Target, a monooxygenase from Alcaligenaceae: MHLTITKFQVSPHLTEADVVSMFEQSTERYAQIPGLLAKHYFVGPGRQAGGVYLWENEAQAKAVLGAEFAEAIRQRFGSAPTVESMYCPLSLDNARRSVRIA

Starting antibody Fv, with VH and VL each numbered sequentially: VH: QVQLVESGGGLVKPGGSLRLSCAASGFTFSNSSMNWVRQAPGKGLEWVGRIKTEVLRYTTDHAAPVKGRFAISRDDSENTLYLQMNSLKTEDTAVYYCTTQGEDKTGGFSIYLDVWGQGTMVTVSS VL: DIQMTQSPSSLSASVGDRVTITCRAGQSKFIDVNWYQQKPGKAPKLLIYAADKLQSGVPSRFSGSGSGTDFTLTISSLQREDFATYYCQQDIFGTSFGGGTKVEIK

In silico complex, binder last:
Amino acid sequence: MHLTITKFQVSPHLTEADVVSMFEQSTERYAQIPGLLAKHYFVGPGRQAGGVYLWENEAQAKAVLGAEFAEAIRQRFGSAPTVESMYCPLSLDNARRSVRIA
Amino acid sequence: QVQLVESGGGLVKPGGSLRLSCAASGFTFSNSSMNWVRQAPGKGLEWVGRIKTEVLRYTTDHAAPVKGRFAISRDDSENTLYLQMNSLKTEDTAVYYCTTQGEDKTGGFSIYLDVWGQGTMVTVSS
Amino acid sequence: DIQMTQSPSSLSASVGDRVTITCRAGQSKFIDVNWYQQKPGKAPKLLIYAADKLQSGVPSRFSGSGSGTDFTLTISSLQREDFATYYCQQDIFGTSFGGGTKVEIK
């Protein structure tokens, strides 16, 4: 499995409610992406926002989180995202009583 | 090919109810969020509401003028979208279109209405 | 929900003319617009999405541009089949449409 974290700064023209609404609308696309196992959207201090993605493999993450993705985030939120990539050997989900092992 | 056919339109008195259907074929209906759009005679387009897929728990959204009076539902086993219209008003008189929803590949922030049916006419008159 | 103001409400043009239609959003919320064509007695047809992306099968004489609050649809050389009403729509927050622009033969 592969884990990615995206982070970007939200333009002062957008409220937190605007950002949450845009995140909700994007769920329809991400729900259909092959190999995306889970995504958590976040809003943080200092106008930071982003997502945590769990993937089946790194290749699927790279296919989605490339230059087109970065440009879409810049256009919609006002800044280009950073993307951090990590090997994910293990995932525990207590709410669903599941463990995923790479 | 992809096809949408609306039905159930007609004449109804103010305060009445009507149920519209939209029969879908030629694509995987259960994978598409669906929308209703209306157009009063000689007027512009007005978005009415949306229903999402099973993965997104069939959540619905409605335009302010119809919220609480209209309800959107779907039956994925019958490839059919519904619009239940209650407490109808003369200003609800319009052609009602069902549409599929398309998504932009650039992060999913652009949503557009891709395939349209031919519409069904609803007339609310005393 | 974001109000979309479309102008002009109508225009007359000749075949071969360059036609420009504008759409203004009431707020700058980093939206784009979609553009639709509707011929009399027919359902609308998608032309352009995400401000400037041409839908498959749409002739290259159609183009879109703009950002922030101001968006345009341009027809570089008007054809007989282009006489129709054109609608803009905001693509994110609620699906508000502009009031429409009727393009008529001069």
């Amino acid at each position: 499995m592969h884990l990615t974290i995206t982070k970007f700064q939200v333009s002062p023209h957008l409220t937190e409610a605007d950002v949450v609404s845009m995140f909700e609308q994007s769920t329809e696309r991400y729900a259909q992406i092959p190999g995306l196992l889970a995504k958590h959207y976040f809003v943080g201090p200092g106008r930071q926002a982003g997502g945590v993605y769990l993937w089946e493999n790194e290749a699927q993450a790279k296919a989605v989180l490339g230059a087109e993705f970065a440009e879409a985030i810049r256009q919609r939120f006002g800044s280009a995202p950073t993307v951090e990539s990590m090997y994910c050997p293990l995932s525990l989900d207590n709410a669903r009583r599941s463990v995923r092992i790479a | 090919q992809v096809q949408l056919v609306e039905s159930g339109g007609g004449l109804v008195k103010p305060g009445g109810s009507l149920r519209l259907s939209c029969a879908a074929s030629g694509f995987t209906f259960s994978n598409s969020s669906m929308n209703w759009v209306r157009q009063a005679p000689g007027k512009g387009l007005e978005w009415v509401g949306r229903i999402k897929t099973e993965v997104l728990r069939y959540t619905t959204d409605h335009a302010a003028p119809v919220k609480g009076r209209f309800a959107i539902s779907r039956d994925d086993s019958e490839n059919t979208l519904y619009l239940q219209m209650n407490s109808l008003k003369t200003e609800d008189t319009a052609v009602y279109y069902c549409t599929t929803q398309g998504e932009d590949k650039t992060g999913g922030f652009s949503i557009y209405l891709d395939v349209w049916g031919q519409g069904t006419m609803v007339t609310v008159s005393s | 929900d974001i109000q979309m103001t479309q102008s002009p409400s109508s225009l007359s043009a000749s075949v071969g003319d360059r036609v420009t239609i504008t759409c203004r959003a009431g707020q700058s919320k980093f939206i784009d617009v979609n553009w639709y064509q509707q011929k009399p007695g027919k359902a609308p047809k998608l032309l352009i999405y995400a401000a400037d992306k041409l839908q498959s099968g749409v002739p290259s004489r159609f183009s879109g541009s703009g950002s922030g609050t101001d968006f345009t649809l341009t027809i570089s050389s008007l054809q007989r089949e282009d006489f129709a009403t054109y609608y803009c729509q905001q693509d994110i927050f609620g699906t508000s449409f502009g009031g429409g622009t009727k393009v008529e033969i001069k």

The site spanned two helical stretches of the target, Asp18 to Gln32 and Glu68 to Phe77, and the neighbouring loops. The VH loops gathered around target Glu28, with VH Phe109 lying between the helices, while the VL loops met target Arg76, Asp18 and the loop around His13. All structures and binding outcomes here were computed rather than measured. Each variant was compared with the template, the best design up to that point. Below, binder residues carry VH or VL, and unlabelled residues belong to the target.

## VH 108 and 111

The first variant had asparagine in place of VH Gly108 and leucine in place of VH Ile111. What these edits did to predicted binding was to reduce it greatly. In the template, this CDR-H3 glycine had grazed Gln25, Ser26 and Arg29, and the isoleucine had rested on Gln25. The variant could not be placed reliably on the target. A side chain at VH 108 may have crowded the helix, but the two edits were not separated.

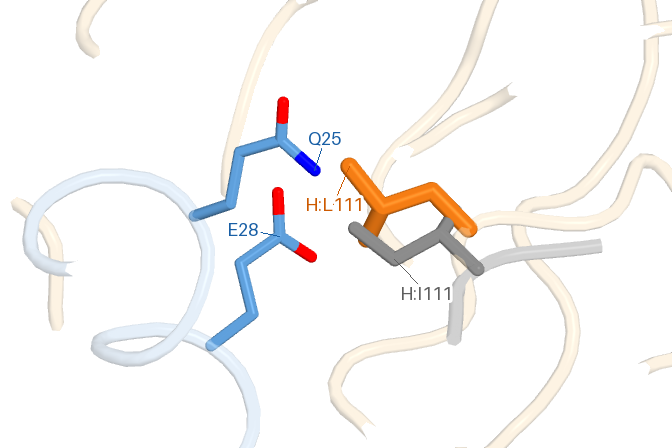
Leucine in place of VH Ile111 near Gln25 and Glu28, with the old side chain gray, the new one orange and target residues blue. Dashes in these pictures mark polar contacts in a single prediction; the text counts only contacts that most of the models share.

## VH 52 and 103

With histidine in place of VH Lys52 and glutamine in place of VH Glu103, modelled binding moved sharply downward. Both original residues had lain against Glu28, and the glutamate had also hydrogen-bonded to the Arg29 backbone. Glutamine removed a like charge beside Glu28, but histidine gave up a firm positive charge nearby. No dependable complex emerged to show which mattered.

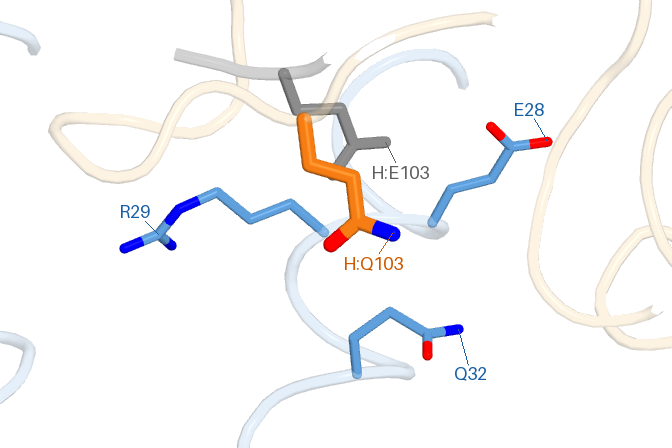
Glutamine in place of VH Glu103, with target Glu28, Arg29 and Gln32.

## VH 109

Serine in place of VH Phe109 was predicted to be affinity-reducing. The ring had nestled among Met22, Ser26, Ile73, Arg76 and Phe77, a largely nonpolar patch formed by both helices. A small hydroxyl side chain could hardly cover that surface, which probably explained why the variant had no well-defined binding position.

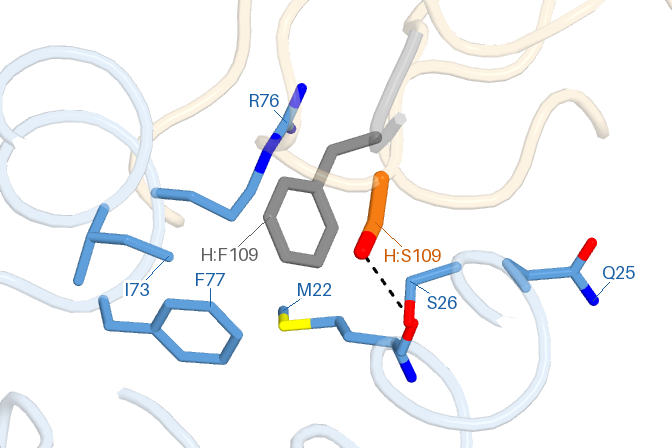
Serine in place of VH Phe109, with target Met22, Gln25, Ser26, Ile73, Arg76 and Phe77.

## VH 56

Lysine in place of VH Leu56 gave a binder expected to be much looser than the template. From CDR-H2, the leucine had leaned on Thr27 and Glu28. Lysine offered an opposite charge to Glu28, yet its complex was uncertain. The inference was that nonpolar packing served this spot better than a flexible, charged side chain.

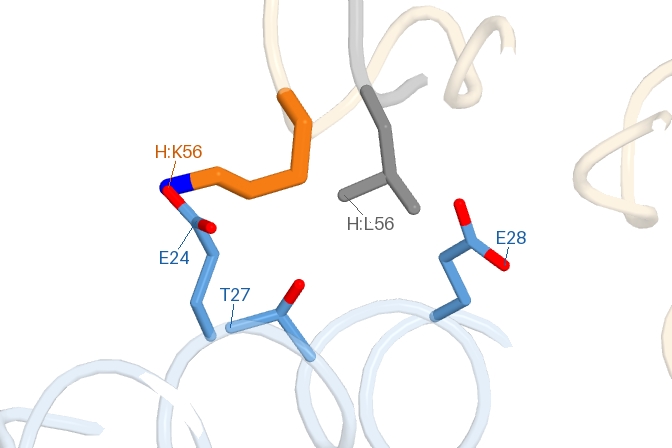
Lysine in place of VH Leu56, with target Glu24, Thr27 and Glu28.

## An amide at VL 91

With glutamine in place of VL Asp91, the target was predicted to find the Fv a far looser partner. This CDR-L3 aspartate had formed a salt bridge with Arg76 while its backbone hydrogen-bonded to Gln25. Glutamine was longer and could not pair charges with the arginine, and either difference might have accounted for the lack of a reliable complex.

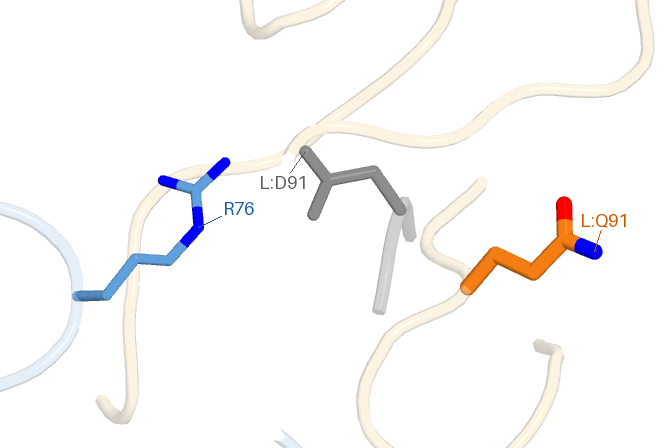
Glutamine in place of VL Asp91, beside target Arg76.

## A ring at VL 91

Tyrosine in place of VL Asp91 greatly reduced predicted binding. An aromatic ring can stack against arginine, but no trustworthy arrangement was found here. Together with the glutamine variant, this suggested that Arg76 was best met by a short, negatively charged side chain at this position.

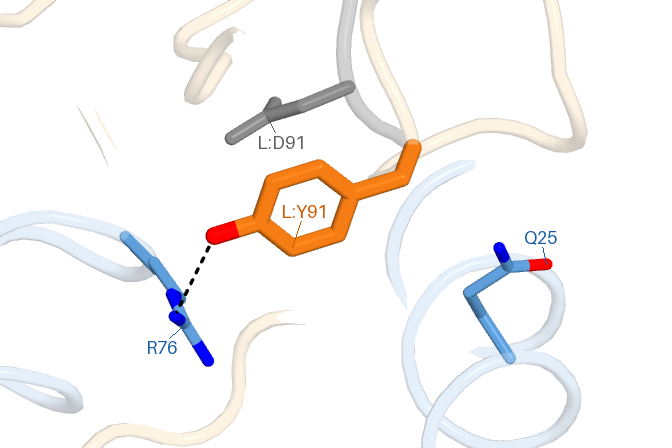
Tyrosine in place of VL Asp91, with target Gln25 and Arg76.

## VH 106 and VL 30

With valine in place of VH Thr106 and arginine in place of VL Phe30, modelled binding moved upward. The threonine had only brushed Glu68 and Ala72, whereas valine settled against Glu68. The phenylalanine, in CDR-L1, had covered Ser11, His13, Leu14, Arg76 and Gly78. Arginine lay along Leu14, Arg76 and Phe77, kept the main-chain bond to Arg76, and added hydrogen bonds to the backbone of Arg74, Gln75 and Arg76. VL Lys29 also gained a bond to the His13 backbone.

The exposed carbonyls at the C-terminal end of a helix suit a positive hydrogen-bond donor, so arginine plausibly acted as a cap, although its share of the gain was not isolated. Both edits entered the template.

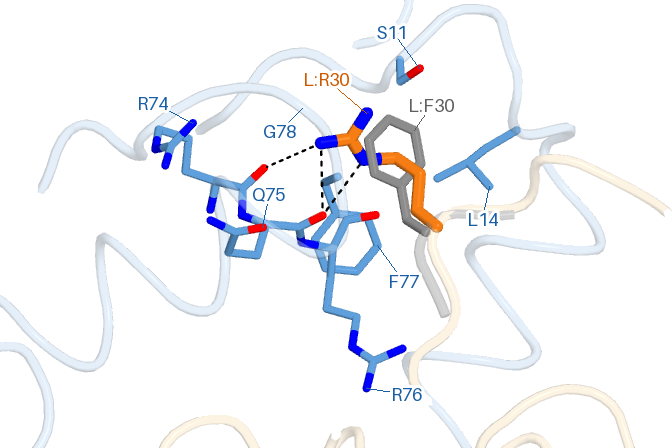
Arginine in place of VL Phe30, with target Ser11, Leu14 and Arg74 through Gly78.

## VH 108

Isoleucine in place of VH Gly108 was predicted to be strongly affinity-reducing. The glycine had sat just off Gln25, Ser26 and Arg29, and the variant found no convincing position on the target. As with the earlier asparagine, there may have been no room for a side chain, or the loop may have needed a backbone shape that glycine adopts most easily.

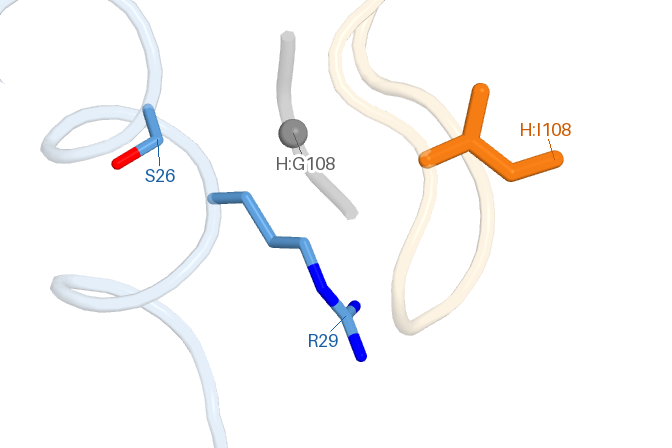
Isoleucine in place of VH Gly108, laid onto the earlier design's pose, with target Ser26 and Arg29.

## VH 103 and 105, VL 31 and 92

This variant combined asparagine in place of VH Glu103, tyrosine in place of VH Lys105, tyrosine in place of VL Ile31 and glutamine in place of VL Ile92. It was expected to bind far more loosely than the template. The VH residues had touched Glu28 and Arg29, respectively. VL Ile31 had skimmed Arg76, and VL Ile92 had rested on Met22, Gln25 and Arg76. A polar amide may have suited Met22 poorly, but with four edits and no reliable structure the cause stayed open.

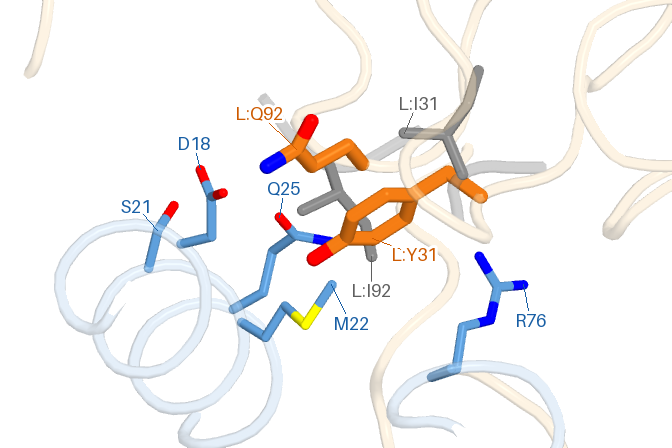
Glutamine in place of VL Ile92 and tyrosine in place of VL Ile31, with target Asp18, Ser21, Met22, Gln25 and Arg76.

## VH 103

With histidine in place of VH Glu103, the target was predicted to find the Fv a tighter partner. In the template the glutamate had pressed against Glu28 alone, while the histidine reached both Glu28 and Arg29. It probably helped by replacing an acid next to an acid with a flat ring that could pack. Glutamine and asparagine had also removed the charge, but only alongside other edits, so they did not show whether neutrality was enough. The histidine was carried forward.

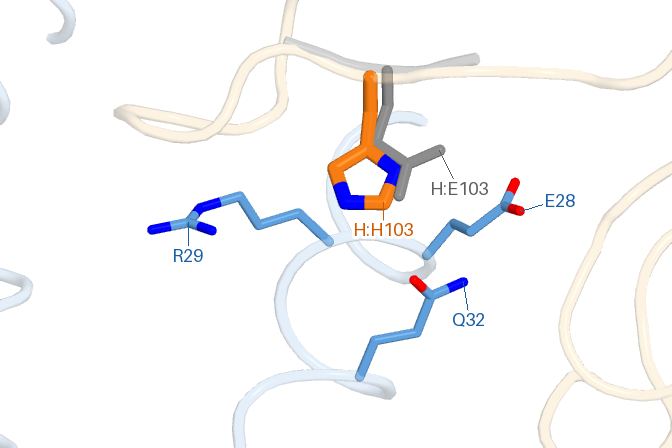
Histidine in place of VH Glu103, with target Glu28, Arg29 and Gln32.

## VH 33

Valine in place of VH Ser33 did essentially nothing to predicted binding. The CDR-H1 serine had hydrogen-bonded to Glu28 through both side chain and backbone, and valine simply packed against that residue. The two kinds of contact seemed to be worth about the same, and the template kept its serine.

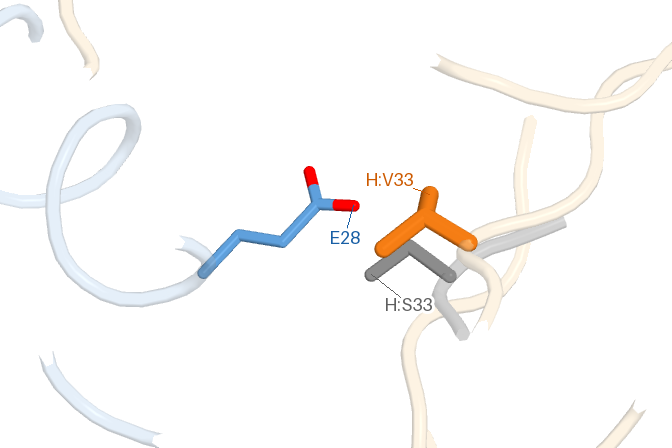
Valine in place of VH Ser33, beside target Glu28.

## VL 28

With aspartate in place of VL Ser28, modelled binding moved upward. The serine had scarcely reached His13, but aspartate lay against it and formed a hydrogen bond, a natural pairing of carboxylate and imidazole. VL Arg30 also regained contacts with Leu14 and the Arg76 backbone, suggesting that CDR-L1 as a whole sat better. The aspartate joined the template.

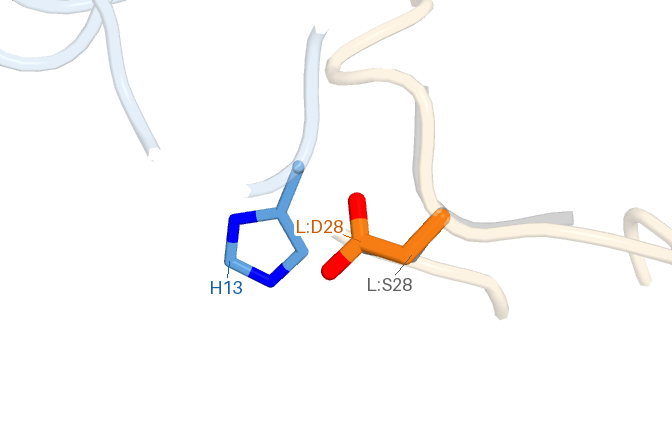
Aspartate in place of VL Ser28, beside target His13.

## VH 52, VL 30, 31 and 93

Four edits came together: asparagine in place of VH Lys52, tyrosine in place of VL Arg30, arginine in place of VL Ile31 and valine in place of VL Phe93. The set was predicted to be strongly affinity-reducing. Tyrosine hydrogen-bonded to Ser11 but gave up the arginine's bonds to the helix end, and VL Asp28 let go of His13. VL Arg31 brought a like charge close to Arg76. Valine traded the ring's packing on Ser21 for a backbone bond to Gln25, while asparagine lost the lysine's faint contact with Glu24. The missing cap and the repulsion were both plausible causes.

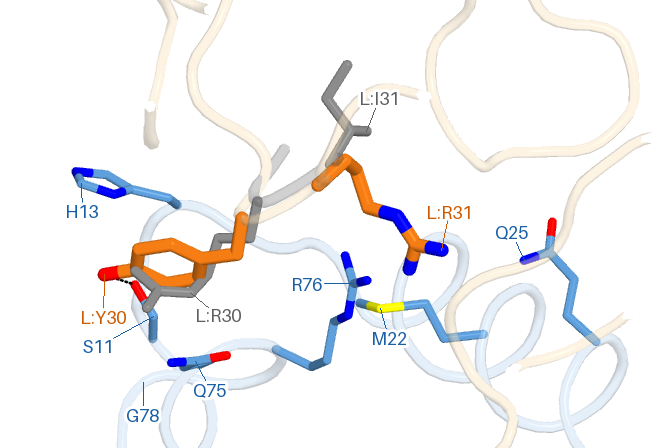
Tyrosine in place of VL Arg30 and arginine in place of VL Ile31, with target Ser11, His13, Met22, Gln25, Gln75, Arg76 and Gly78.

## VL 28 and 30

Glycine in place of VL Asp28, with tyrosine in place of VL Arg30, gave a binder expected to be much looser than the template. Glycine left His13 almost untouched. Tyrosine again bonded to Ser11 and packed nearby without capping the helix, and VL Lys29 lost its hold on His13 and Leu14. Ring packing apparently could not make up for the polar contacts lost across CDR-L1.

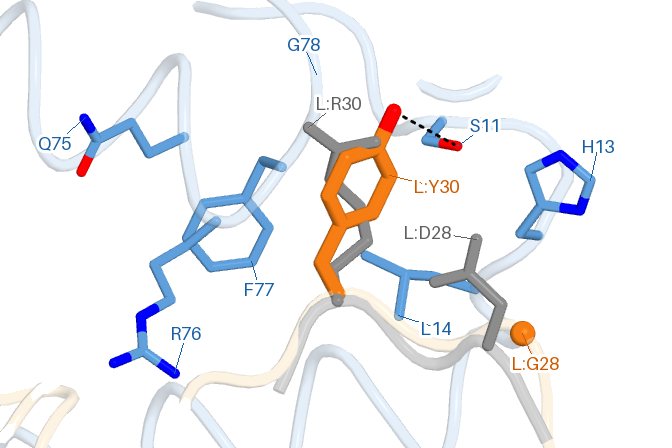
Tyrosine in place of VL Arg30 and glycine in place of VL Asp28, with target Ser11, His13, Leu14 and Gln75 through Gly78.

## VH 33, 111 and 112, VL 32

This variant carried valine in place of VH Ser33, valine in place of VH Ile111, tryptophan in place of VH Tyr112 and glutamine in place of VL Asp32. The target was predicted to find it a tighter partner. VH Val33 again exchanged hydrogen bonds for packing on Glu28, VH Val111 stayed on Gln25, and neither ring at VH 112 made lasting contact. Glutamine surrendered a salt bridge with Arg76 and merely skirted it and Gln75. Elsewhere, VH His103 gained a hydrogen bond to Glu28, and VH Val106 lost a backbone bond to Arg29.

These contacts did not readily explain the gain, though the VL 32 salt bridge was evidently dispensable in this setting. All four edits were carried forward.

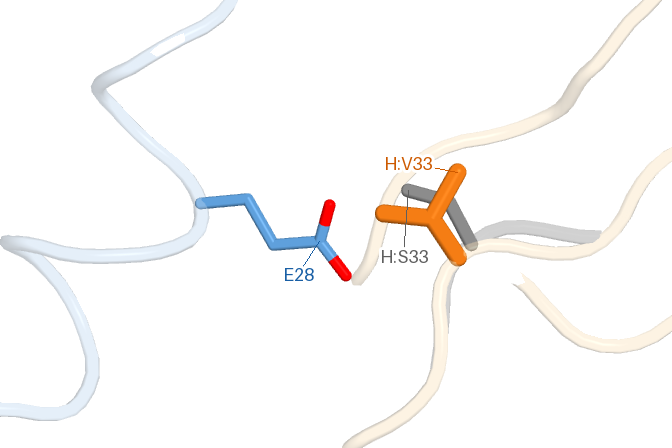
Valine in place of VH Ser33, shown with target Glu28.

## VL 29, 32, 91 and 93

Arginine in place of VL Lys29, asparagine in place of VL Gln32, glycine in place of VL Asp91 and valine in place of VL Phe93 together reduced predicted binding. Arginine preserved the salt bridge with Asp18 but not the contacts with His13 and Leu14. Asparagine remained marginal. Glycine kept the backbone bond to Gln25 but lost the salt bridge with Arg76, which also lost its hydrogen bond from VH Ser110. Valine touched Asp18 without reaching Ser21 and Met22 as the ring had. Any of these losses could have contributed.

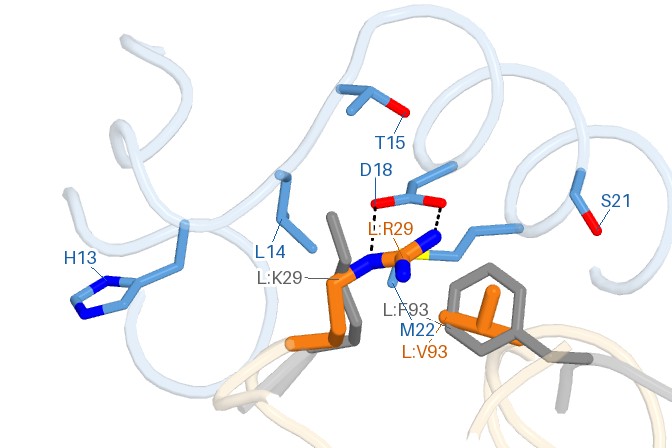
Arginine in place of VL Lys29 and valine in place of VL Phe93, with target His13, Leu14, Thr15, Asp18, Ser21 and Met22.

## VH 56 and VL 30

With proline in place of VH Leu56 and tryptophan in place of VL Arg30, modelled binding moved steeply downward. Proline withdrew from Thr27 and Glu28. Tryptophan spread over Ser11, His13 and Gln75 through Gly78 and hydrogen-bonded to His13, but like tyrosine it left the helix end uncapped. Its broad contact did not rescue the pair, though the proline might have been responsible for much of the loss.

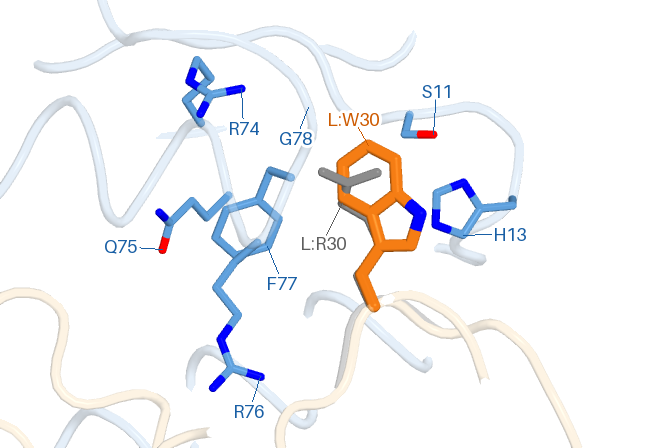
Tryptophan in place of VL Arg30, with target Ser11, His13 and Arg74 through Gly78.

## VH 111

Tyrosine in place of VH Val111 was predicted to be affinity-reducing. Both residues rested on Gln25, but with tyrosine present, Gln25 lost its hydrogen bonds to the backbones of VH Phe109 and VL Asp91. The larger ring probably disturbed the fit of Gln25 between the two CDR3 loops.

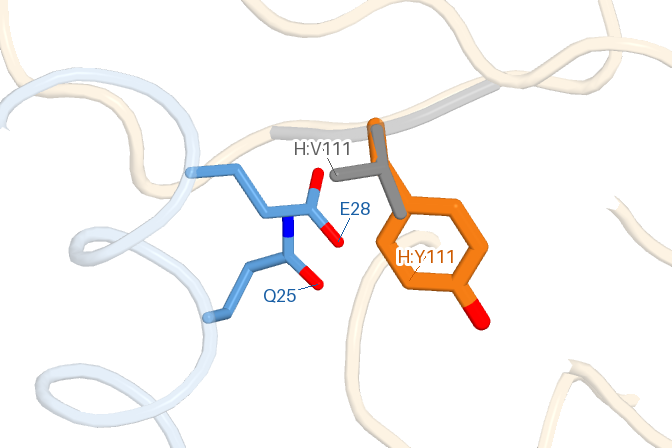
Tyrosine in place of VH Val111, with target Gln25 and Glu28.

## What the target asked of a binder

The best design overall was the template bearing VH Val33, His103, Val106, Val111 and Trp112 and VL Asp28, Arg30 and Gln32. Its interface was modelled with confidence, and its predicted binding was far better than that of the starting Fv.

Final sequence: VH: QVQLVESGGGLVKPGGSLRLSCAASGFTFSNSVMNWVRQAPGKGLEWVGRIKTEVLRYTTDHAAPVKGRFAISRDDSENTLYLQMNSLKTEDTAVYYCTTQGHDKVGGFSVWLDVWGQGTMVTVSS VL: DIQMTQSPSSLSASVGDRVTITCRAGQDKRIQVNWYQQKPGKAPKLLIYAADKLQSGVPSRFSGSGSGTDFTLTISSLQREDFATYYCQQDIFGTSFGGGTKVEIK

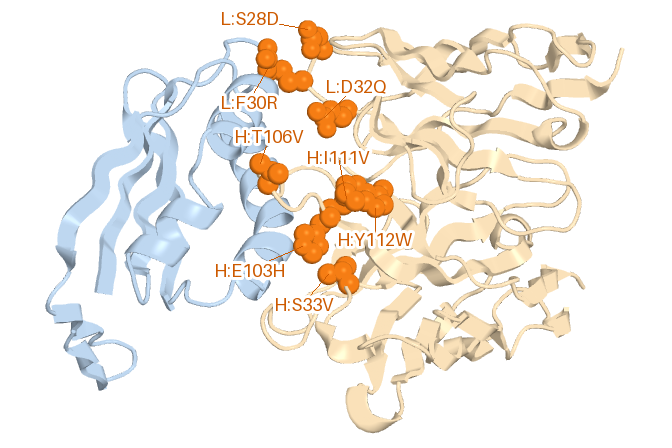
The whole final complex, with the target pale blue, the binder pale orange and side chains that differ from the start as orange spheres.

At the centre of the site, the predictions favored an aromatic ring at VH 109 between the helices, a short acid at VL 91 against Arg76, glycine at VH 108 and a compact branched residue at VH 111 beside Gln25. Around Glu28 they favored leucine at VH 56 and histidine at VH 103, while VH 33 accepted serine or valine. At the His13 loop they favored aspartate at VL 28. With less certainty, because these positions changed only alongside others, they favored arginine at VL 30 to cap the helix, lysine at VL 29 for Asp18, and nonpolar residues at VL 92 and 93 over Met22.

The predictions argued against bulk at VH 108 or 111, a small polar residue at VH 109, lysine at VH 56 and loss of the acid at VL 91. More tentatively, they argued against rings at VL 30 and like charges beside Glu28 or Arg76.